How does an antibody grip a surface where negatively charged glutamates lie among aromatic rings? The charges need polar partners to replace the water they lose, while the rings offer room for nonpolar packing. This site, on a GAF domain-containing protein from Ammoniphilus, poses both problems.

Target sequence: MSMAADIVTLELIAAVHQVTEVDQTTYDHLVHRLQNQVAHFDWVGIYLLDSLNEYDLKASSGDQMPESIARKAILQVPITSSCEEVLGRITVTSKTAIAFDESDYTSLEALAYEIGKKVEQSLKNHQ

Starting antibody Fv: VH: QVQLVQSGAEVKKPGASVKVSCKASGYTFTDYPINWVRQAPGQGLEWMGLILIQIGSANYAQKLQGRVTMTTDTSTSTAYMELRSLRSDDTAVYYCARRVNPFTLRYWGQGTLVTVSS VL: DIQMTQSPSSLSASVGDRVTITCKASQNIGDYVGWYQQKPGKAPKRLIYSVSTLQSGVPSRFSGSGSGTEFTLTISNLQPEDFATYYCQQALSLPYTFGQGTKLEIK

In silico complex, binder last:
């Protein structure tokens, strides 16, 4: 059964709040739940910037982002710190052209904000 | 450094239209929505709407629905707000602003005064 | 729509005073709230976000508090440059809404 992105992301935000640090198990949970429960989210990836300031794919709902032939739409939102530094991004693709609406966009932004708070906290804890 | 630079002040007659530009620099233009906020003389801040650049979707304040259009030109990193069928109570300073965490408006343009008088 | 009710609408105070400005949201908005300072002829400046986090460069005499539906901006040891208009904003859902503003004037 397909769920609306705002409902799924509310559940996932609650899951992010329950962990002290966002670890690999949590990243995997996030991408798989989004892909499985939102019908037009055909591939989901979470990227974090590494120590060389390059994007590293931390988790995805498949091995690779679909090539442009297999996807018609893409939506990306930044994961940011409390100081607006970019820490990563969430990328979603769809096989459907004109797939994403305002609710999809704002839901992913809210999730990215909550992830960003936890990633920032984890970076401070490991100093 | 994030900058939003707006077009200059305008004087218009009732019934005309105005199009205000907002050129963004210092960040990836398509990653963040652009909001428009206006302020009539001596009054508070009024949110007019925003544009979600990646999906080409705009959300307008209900009061302005049908009179406002928000667009972008991604090749120049420029956002536009057009207000049609101007009335004297549209006299205001018009701001563009970029939202950030927690979706509040950190970066503001300098403002564009639009005066509507007969 | 989420309504933000800001009080007081104006306030007179002296240098060195402690002042408090309150915003009430018509529903729970979590930490999706910001506070702005605006001086005549200038764009608003974000002071505080996420309830209590100071924007970089904002003096520590500014503080924010609150939760759920009620939020407070406090300015301690008021300075001449703090006389301005202050706005709260909810950022949980569209349309974004601002409080009506509080004009802080020198007594």
């Amino acid at each position: 059964m397909s769920m609306a992105a705002d409902i799924v992301t509310l559940e996932l935000i609650a899951a992010v709040h329950q962990v002290t640090e966002v670890d690999q198990t949590t990243y995997d949970h996030l991408v798989h739940r989004l892909q499985n429960q939102v019908a037009h989210f055909d591939w989901v990836g979470i990227y974090l910037l590494d120590s060389l300031n390059e994007y590293d794919l931390k988790a995805s709902s498949g091995d690779q982002m679909p090539e442009s032939i297999a996807r018609k739409a893409i939506l990306q939102v930044p994961i940011t710190s409390s100081c607006e530094e970019v820490l990563g991004r969430i990328t979603v693709t769809s096989k459907t052209a004109i797939a994403f609406d305002e609710s999809d966009y704002t839901s992913l932004e809210a999730l990215a904000y909550e992830i960003g708070k936890k990633v920032e906290q984890s970076l401070k804890n490991h100093q | 450094q994030v900058q939003l630079v707006q077009s200059g002040a305008e004087v218009k007659k009732p019934g005309a239209s105005v199009k205000v530009s907002c050129k963004a620099s210092g960040y990836t233009f398509t990653d963040y929505p652009i909001n428009w906020v206006r302020q009539a003389p001596g009054q508070g801040l009024e949110w007019m709407g925003l544009i979600l650049i990646q999906i080409g979707s705009a959300n307008y304040a209900q009061k302005l629905q049908g009179r406002v259009t928000m667009t972008t030109d991604t090749s120049t990193s420029t956002a536009y707000m057009e207000l049609r069928s101007l009335r004297s109570d549209d006299t205001a300073v018009y701001y563009c602003a970029r939202r950030v965490n927690p979706f509040t408006l950190r970066y503001w343009g300098q403002g564009t005064l639009v005066t509507v008088s007969s | 729509d989420i309504q933000m009710t800001q009080s007081p609408s104006s306030l007179s105070a002296s240098v060195g005073d402690r002042v408090t400005i309150t915003c009430k949201a018509s529903q729970n908005i979590g930490d999706y709230v910001g506070w702005y300072q605006q001086k005549p002829g200038k764009a608003p400046k974000r002071l505080i976000y996420s309830v209590s986090t100071l924007q970089s460069g904002v003096p520590s005499r500014f503080s924010g508090s609150g939760s759920g539906t009620e939020f407070t901006l406090t300015i301690s040891n008021l300075q001449p440059e703090d006389f301005a208009t202050y706005y709260c904003q909810q950022a949980l859902s569209l349309p974004y809404t601002f409080g009506q503003g509080t004009k802080l004037e020198i007594k």

All structures and effects on binding here are computed, not measured. Binder residues carry H: (heavy chain) or L: (light chain), and target residues have no prefix. Numbering is sequential along each chain, not by an antibody scheme. Each mutant is compared with the parent sequence, the best design so far.

Imagine a mutant with H:Leu105→Phe and L:Leu94→Lys. The first leucine has no stable target contact, and the second grazes Glu102. How does affinity compare?

Result: Lower predicted affinity, so the parent sequence stays. L:Lys94 forms a salt bridge with Glu102 and L:Tyr49 meets Glu84, but H:Phe103 loses Tyr113. H:Phe105 finds no lasting target partner and may disturb its loop, though neither substitution is tested alone.

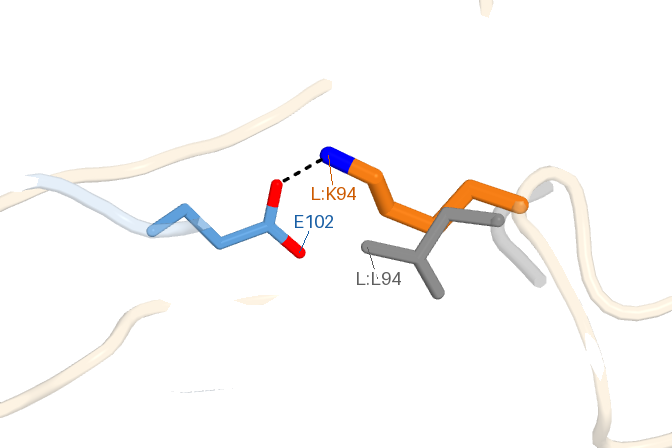
L:Leu94→Lys beside Glu102, with the old side chain gray, the new one orange and the target blue. Here and below, any dashes link polar atoms that lie close in one sampled model; the description keeps to bonds found in a majority of the models.

Suppose we swap in H:Asp31→Thr and H:Pro102→Asp. The aspartate brushes Pro78 and Tyr105, and the proline rests against Tyr113. Is that an upgrade?

Result: No, a large predicted downgrade, and both are dropped. No reliable binding arrangement emerges, so contacts cannot explain it. A new carboxylate may be unwelcome on this acidic surface.

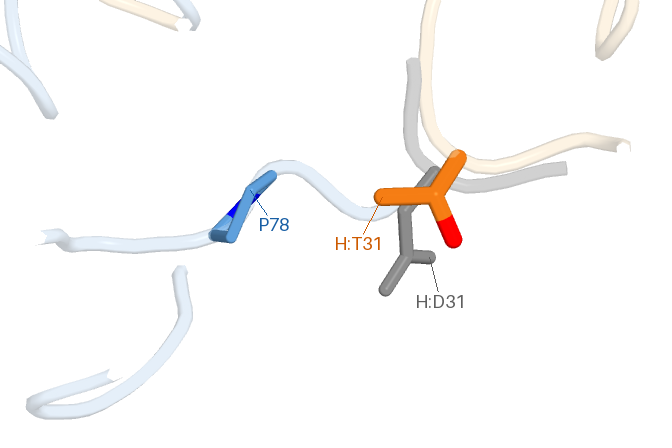
H:Asp31→Thr near target Pro78.

Keep, cut or indifferent: H:Ile55→Lys with H:Asn59→Ile? The isoleucine lies against Phe100, Asp101 and Tyr105, while the asparagine hydrogen-bonds to Glu102.

Result: Cut; predicted binding worsens greatly. The mutant's placement is uncertain, but giving up both nonpolar packing and a hydrogen-bonding amide is a plausible cause.

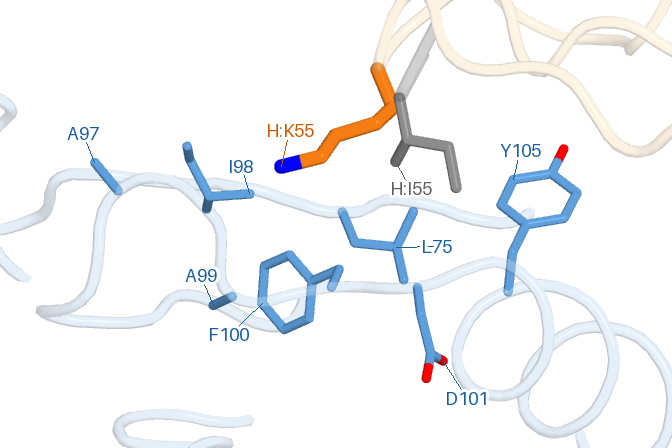
H:Ile55→Lys with target Phe100, Asp101 and Tyr105.

Picture the parent sequence with H:Tyr32→Arg and L:Tyr49→Ser. The first tyrosine touches Pro78, and the second touches Ser82 and hydrogen-bonds to its backbone. Where does affinity go?

Result: Lower, by prediction, so neither is kept. H:Arg32 still reaches Pro78, but L:Ser49 holds no steady contact and H:Phe103 loses Tyr113. Serine is probably too short to replace tyrosine here.

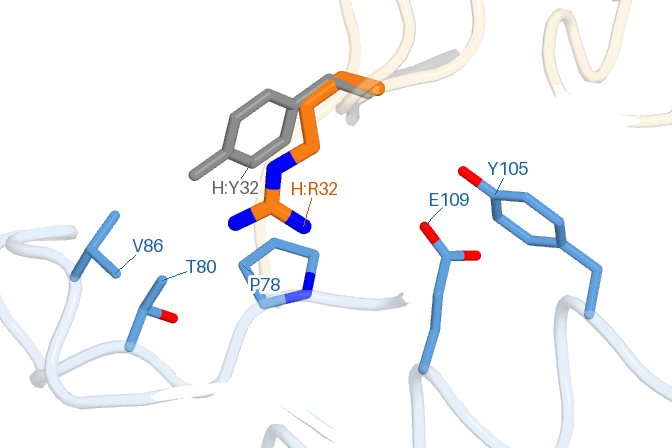
H:Tyr32→Arg among target Pro78, Thr80 and Val86.

Would H:Asp31→Leu, H:Leu52→Gly, H:Val100→Met and L:Asp31→Ser be an upgrade? H:Asp31 skims Pro78 and Tyr105, H:Leu52 contacts Glu102 and Tyr105, and H:Val100 meets Glu84. L:Asp31 hydrogen-bonds to Tyr113 and pairs with Lys117, close to the like-charged Glu114.

Result: No, a steep computed downgrade, and the set is discarded. The complex is too uncertain to read, though losing leucine's packing and aspartate's salt bridge could both matter.

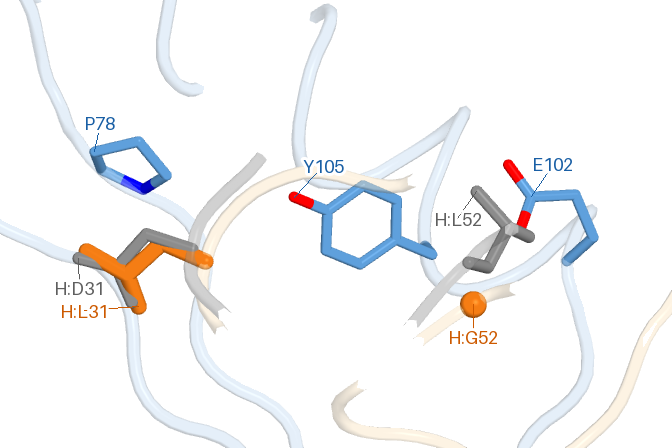
H:Asp31→Leu and H:Leu52→Gly with target Pro78, Glu102 and Tyr105.

What is the call on H:Tyr32→Phe, H:Pro33→Phe, H:Gln54→Tyr and H:Asn59→Asp? The first two touch Pro78 and Tyr105, respectively. The glutamine lies against Leu75, Gln76 and Tyr105, hydrogen-bonding to the Gln76 backbone, and the asparagine bonds to Glu102.

Result: Cut; modelled binding falls sharply, with no dependable structure. Larger rings may crowd Tyr105, and aspartate may repel Glu102.

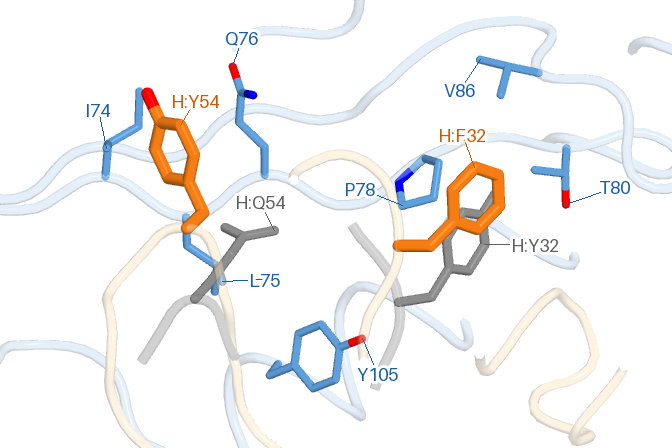
H:Gln54→Tyr and H:Tyr32→Phe with target Leu75, Gln76, Pro78 and Tyr105.

Imagine H:Phe103→Ile, L:Tyr49→Asp, L:Ser50→Thr and L:Gln55→Pro together. The phenylalanine covers Glu109, Ala110 and Tyr113. The tyrosine hydrogen-bonds to the Ser82 backbone and the serine to Tyr113, while the glutamine grazes Glu84. How does affinity compare?

Result: Far lower predicted affinity, and the parent sequence stands. New contacts cannot be assigned. Aspartate lacks tyrosine's reach and might repel Glu84.

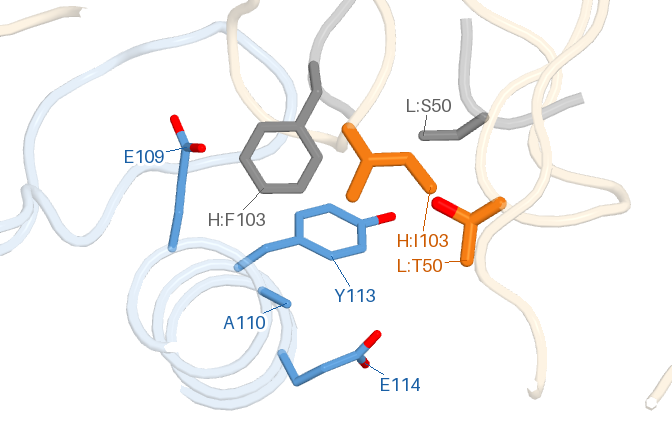
H:Phe103→Ile and L:Ser50→Thr with target Glu109, Ala110, Tyr113 and Glu114.

Suppose a mutant carries H:Pro33→Trp, H:Leu52→Asn, H:Val100→Arg and H:Asn101→Leu. Proline and leucine flank Tyr105, with leucine also touching Glu102. Valine meets Glu84, and asparagine hydrogen-bonds to Thr80 and touches Tyr113. An upgrade?

Result: No, a severe predicted downgrade, and none carries forward. Without a trustworthy complex, disrupted packing around Tyr105 and loss of the Thr80 bond are only suspects.

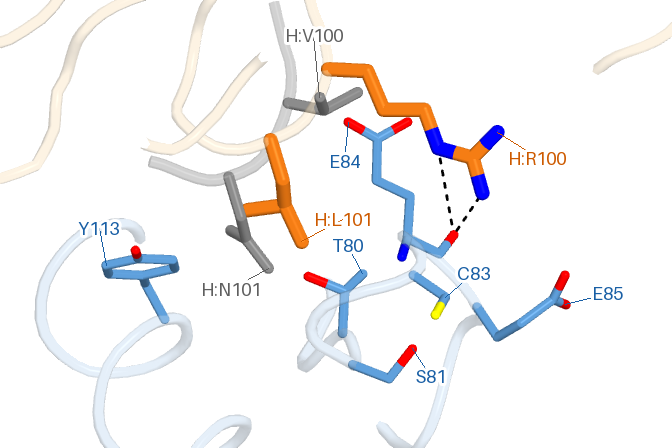
H:Asn101→Leu and H:Val100→Arg with target Thr80, Glu84 and Tyr113.

Keep, cut or indifferent: H:Pro102→Ala, H:Phe103→Tyr, L:Asp31→Leu and L:Leu94→Val? The first three all contact Tyr113. The phenylalanine also covers Glu109 and Ala110, the aspartate pairs with Lys117, and the leucine brushes Glu102.

Result: Cut; expected binding is much worse and the geometry unresolved. Changing several neighbors of Tyr113 while removing a salt bridge may be too disruptive, but no single substitution can be blamed.

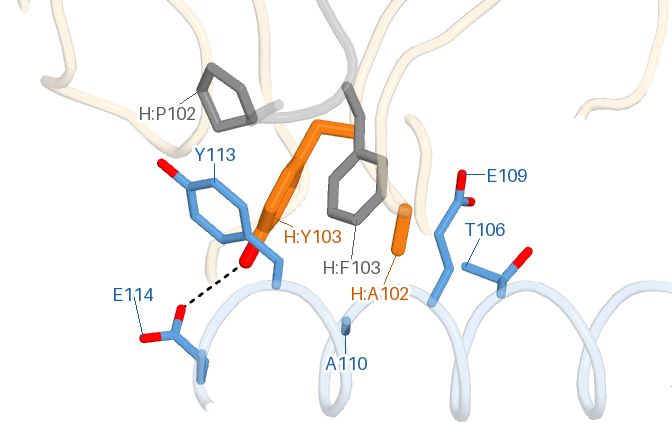
H:Phe103→Tyr and H:Pro102→Ala with target Glu109, Ala110 and Tyr113.

Consider a mutant differing only by H:Arg99→Tyr and H:Pro102→Ala. The arginine forms a salt bridge with Glu109, and the proline rests on Tyr113. What happens to affinity?

Result: Higher predicted affinity, and this becomes the parent sequence. H:Tyr99 hydrogen-bonds to Glu109 and lies against it, while H:Ala102 only skims Glu84 and Tyr113. H:Asn101 gains packing with Thr80 and L:Tyr49 with Glu84, while H:Arg106 loses its Glu84 packing but retains the salt bridge. Tyrosine may suit Glu109 by combining a hydroxyl with a broad ring, and alanine may let the loop settle. Their contributions cannot be separated.

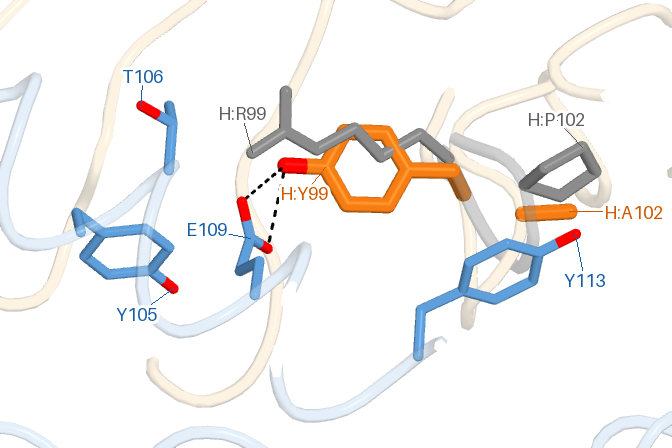
H:Arg99→Tyr and H:Pro102→Ala with target Tyr105, Thr106, Glu109 and Tyr113.

Would swapping in H:Pro33→Val and H:Tyr99→Glu be an upgrade? The proline contacts Tyr105, and the tyrosine hydrogen-bonds to Glu109.

Result: No, a large computed downgrade, so both are rejected. The binder cannot be placed reliably, but glutamate facing Glu109 would probably be repelled.

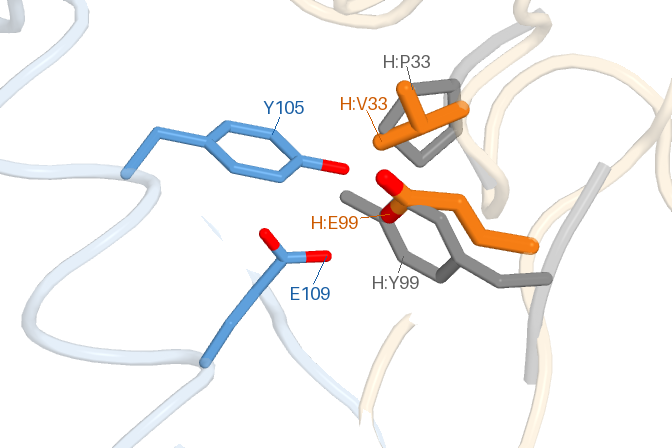
H:Tyr99→Glu and H:Pro33→Val, overlaid on the earlier design's pose, with target Tyr105 and Glu109.

What is the verdict on H:Gln54→Thr, H:Ile55→Arg, H:Phe103→Arg and L:Asp31→Trp? The glutamine bonds to the Gln76 backbone, and the isoleucine meets Phe100, Asp101 and Tyr105. The phenylalanine covers Glu109, Ala110 and Tyr113, and the aspartate engages Tyr113 and Lys117.

Result: Cut; predicted binding drops steeply, leaving no credible contacts to inspect. Sacrificing polar anchors at both ends of the site may be responsible.

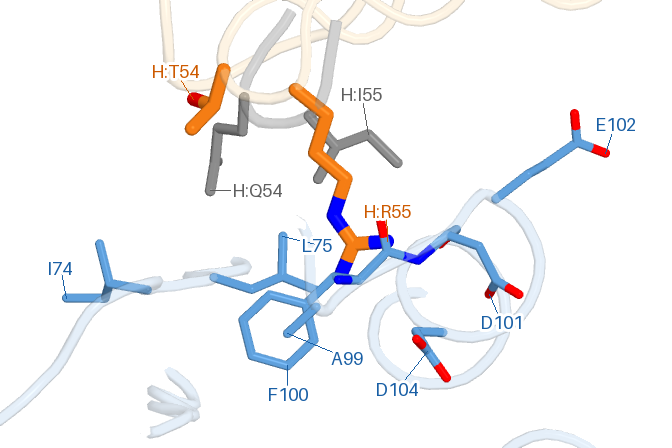
H:Ile55→Arg and H:Gln54→Thr, overlaid on the earlier design's pose, with target Leu75, Phe100 and Asp101.

Imagine H:Val100→Tyr, H:Arg106→Lys, L:Gln55→Arg and L:Leu94→Arg. Valine lies against Glu84, arginine forms a salt bridge with it, and glutamine grazes it. Leucine now rests on Glu102. How does affinity compare?

Result: Far lower modelled affinity, so the parent sequence remains. The structure is uncertain, but bulkier side chains may crowd Glu84 despite the added positive charge.

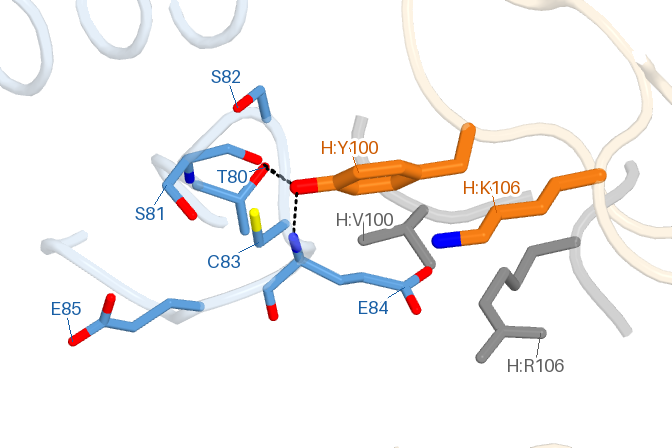
H:Val100→Tyr and H:Arg106→Lys with target Thr80 through Glu85.

Suppose we introduce H:Ser57→Lys, H:Asn101→Ser, H:Phe103→Arg and L:Leu94→Lys. The serine has no stable contact, while the asparagine hydrogen-bonds to Thr80 and the Ser81 backbone and touches Tyr113. The phenylalanine covers Glu109, Ala110 and Tyr113, and the leucine meets Glu102. An upgrade?

Result: Yes, a predicted upgrade, and all four are kept. H:Arg103 forms a salt bridge with Glu109 and hydrogen-bonds to the Thr106 backbone. L:Lys94 pairs with Glu102, and H:Lys57 brushes Phe100 and Asp101. H:Ser101 preserves the Thr80 bond, and its backbone and that of H:Ala102 bond to Glu84. H:Ile55 loses Tyr105, and L:Tyr32 loses its hydrogen bond to Glu114. Charge pairing and a closer loop fit probably outweigh these losses. Both H:Arg103 and L:Lys94 also occur in rejected mutants, so context appears to matter.

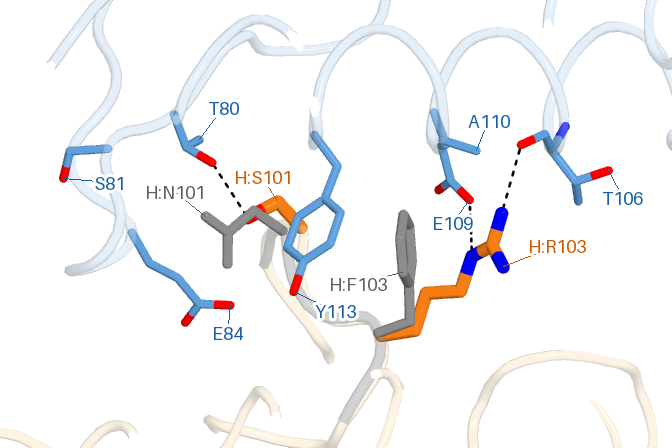
H:Asn101→Ser and H:Phe103→Arg with target Thr80, Glu84, Thr106 and Glu109.

This mutant is the best overall, with a confidently modelled interface and far better predicted binding than the start. It carries H:Ser57→Lys, H:Arg99→Tyr, H:Asn101→Ser, H:Pro102→Ala, H:Phe103→Arg and L:Leu94→Lys.

Final design: VH: QVQLVQSGAEVKKPGASVKVSCKASGYTFTDYPINWVRQAPGQGLEWMGLILIQIGKANYAQKLQGRVTMTTDTSTSTAYMELRSLRSDDTAVYYCARYVSARTLRYWGQGTLVTVSS VL: DIQMTQSPSSLSASVGDRVTITCKASQNIGDYVGWYQQKPGKAPKRLIYSVSTLQSGVPSRFSGSGSGTEFTLTISNLQPEDFATYYCQQALSKPYTFGQGTKLEIK

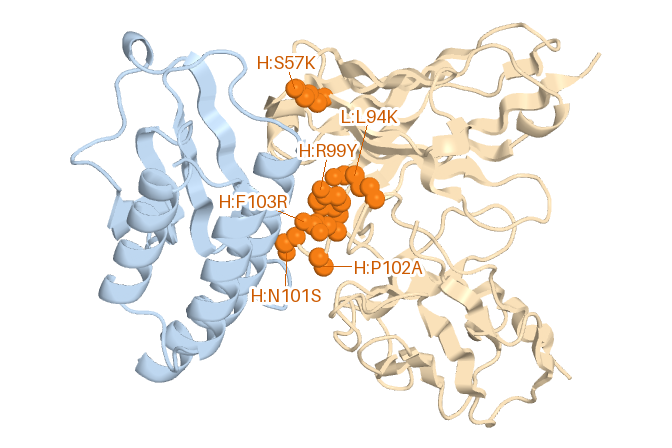
The final complex, with the target pale blue, the binder pale orange and side chains that differ from the start as orange spheres.

What does this target want from a binder? The predictions favor well-placed partners for its glutamates: H:Tyr99 and H:Arg103 for Glu109, H:Asn59 and L:Lys94 for Glu102, and H:Arg106 and L:Arg46 for Glu84. They also favor small residues, H:Ser101 and H:Ala102, whose backbones reach Glu84.

Around these, the preferred designs retain nonpolar packing from H:Pro33 and H:Leu52 on Tyr105, H:Ile55 on Phe100 and H:Tyr32 on Pro78. H:Gln54 and L:Tyr49 hydrogen-bond to the target backbone, L:Ser50 and L:Asp31 to Tyr113, and L:Asp31 also pairs with Lys117. The predictions discourage new acidic residues near the glutamates, extra bulk around Tyr105 or Glu84, and stripping away polar anchors. Since every mutant combines substitutions, these preferences are firmer for the combinations than for any one residue.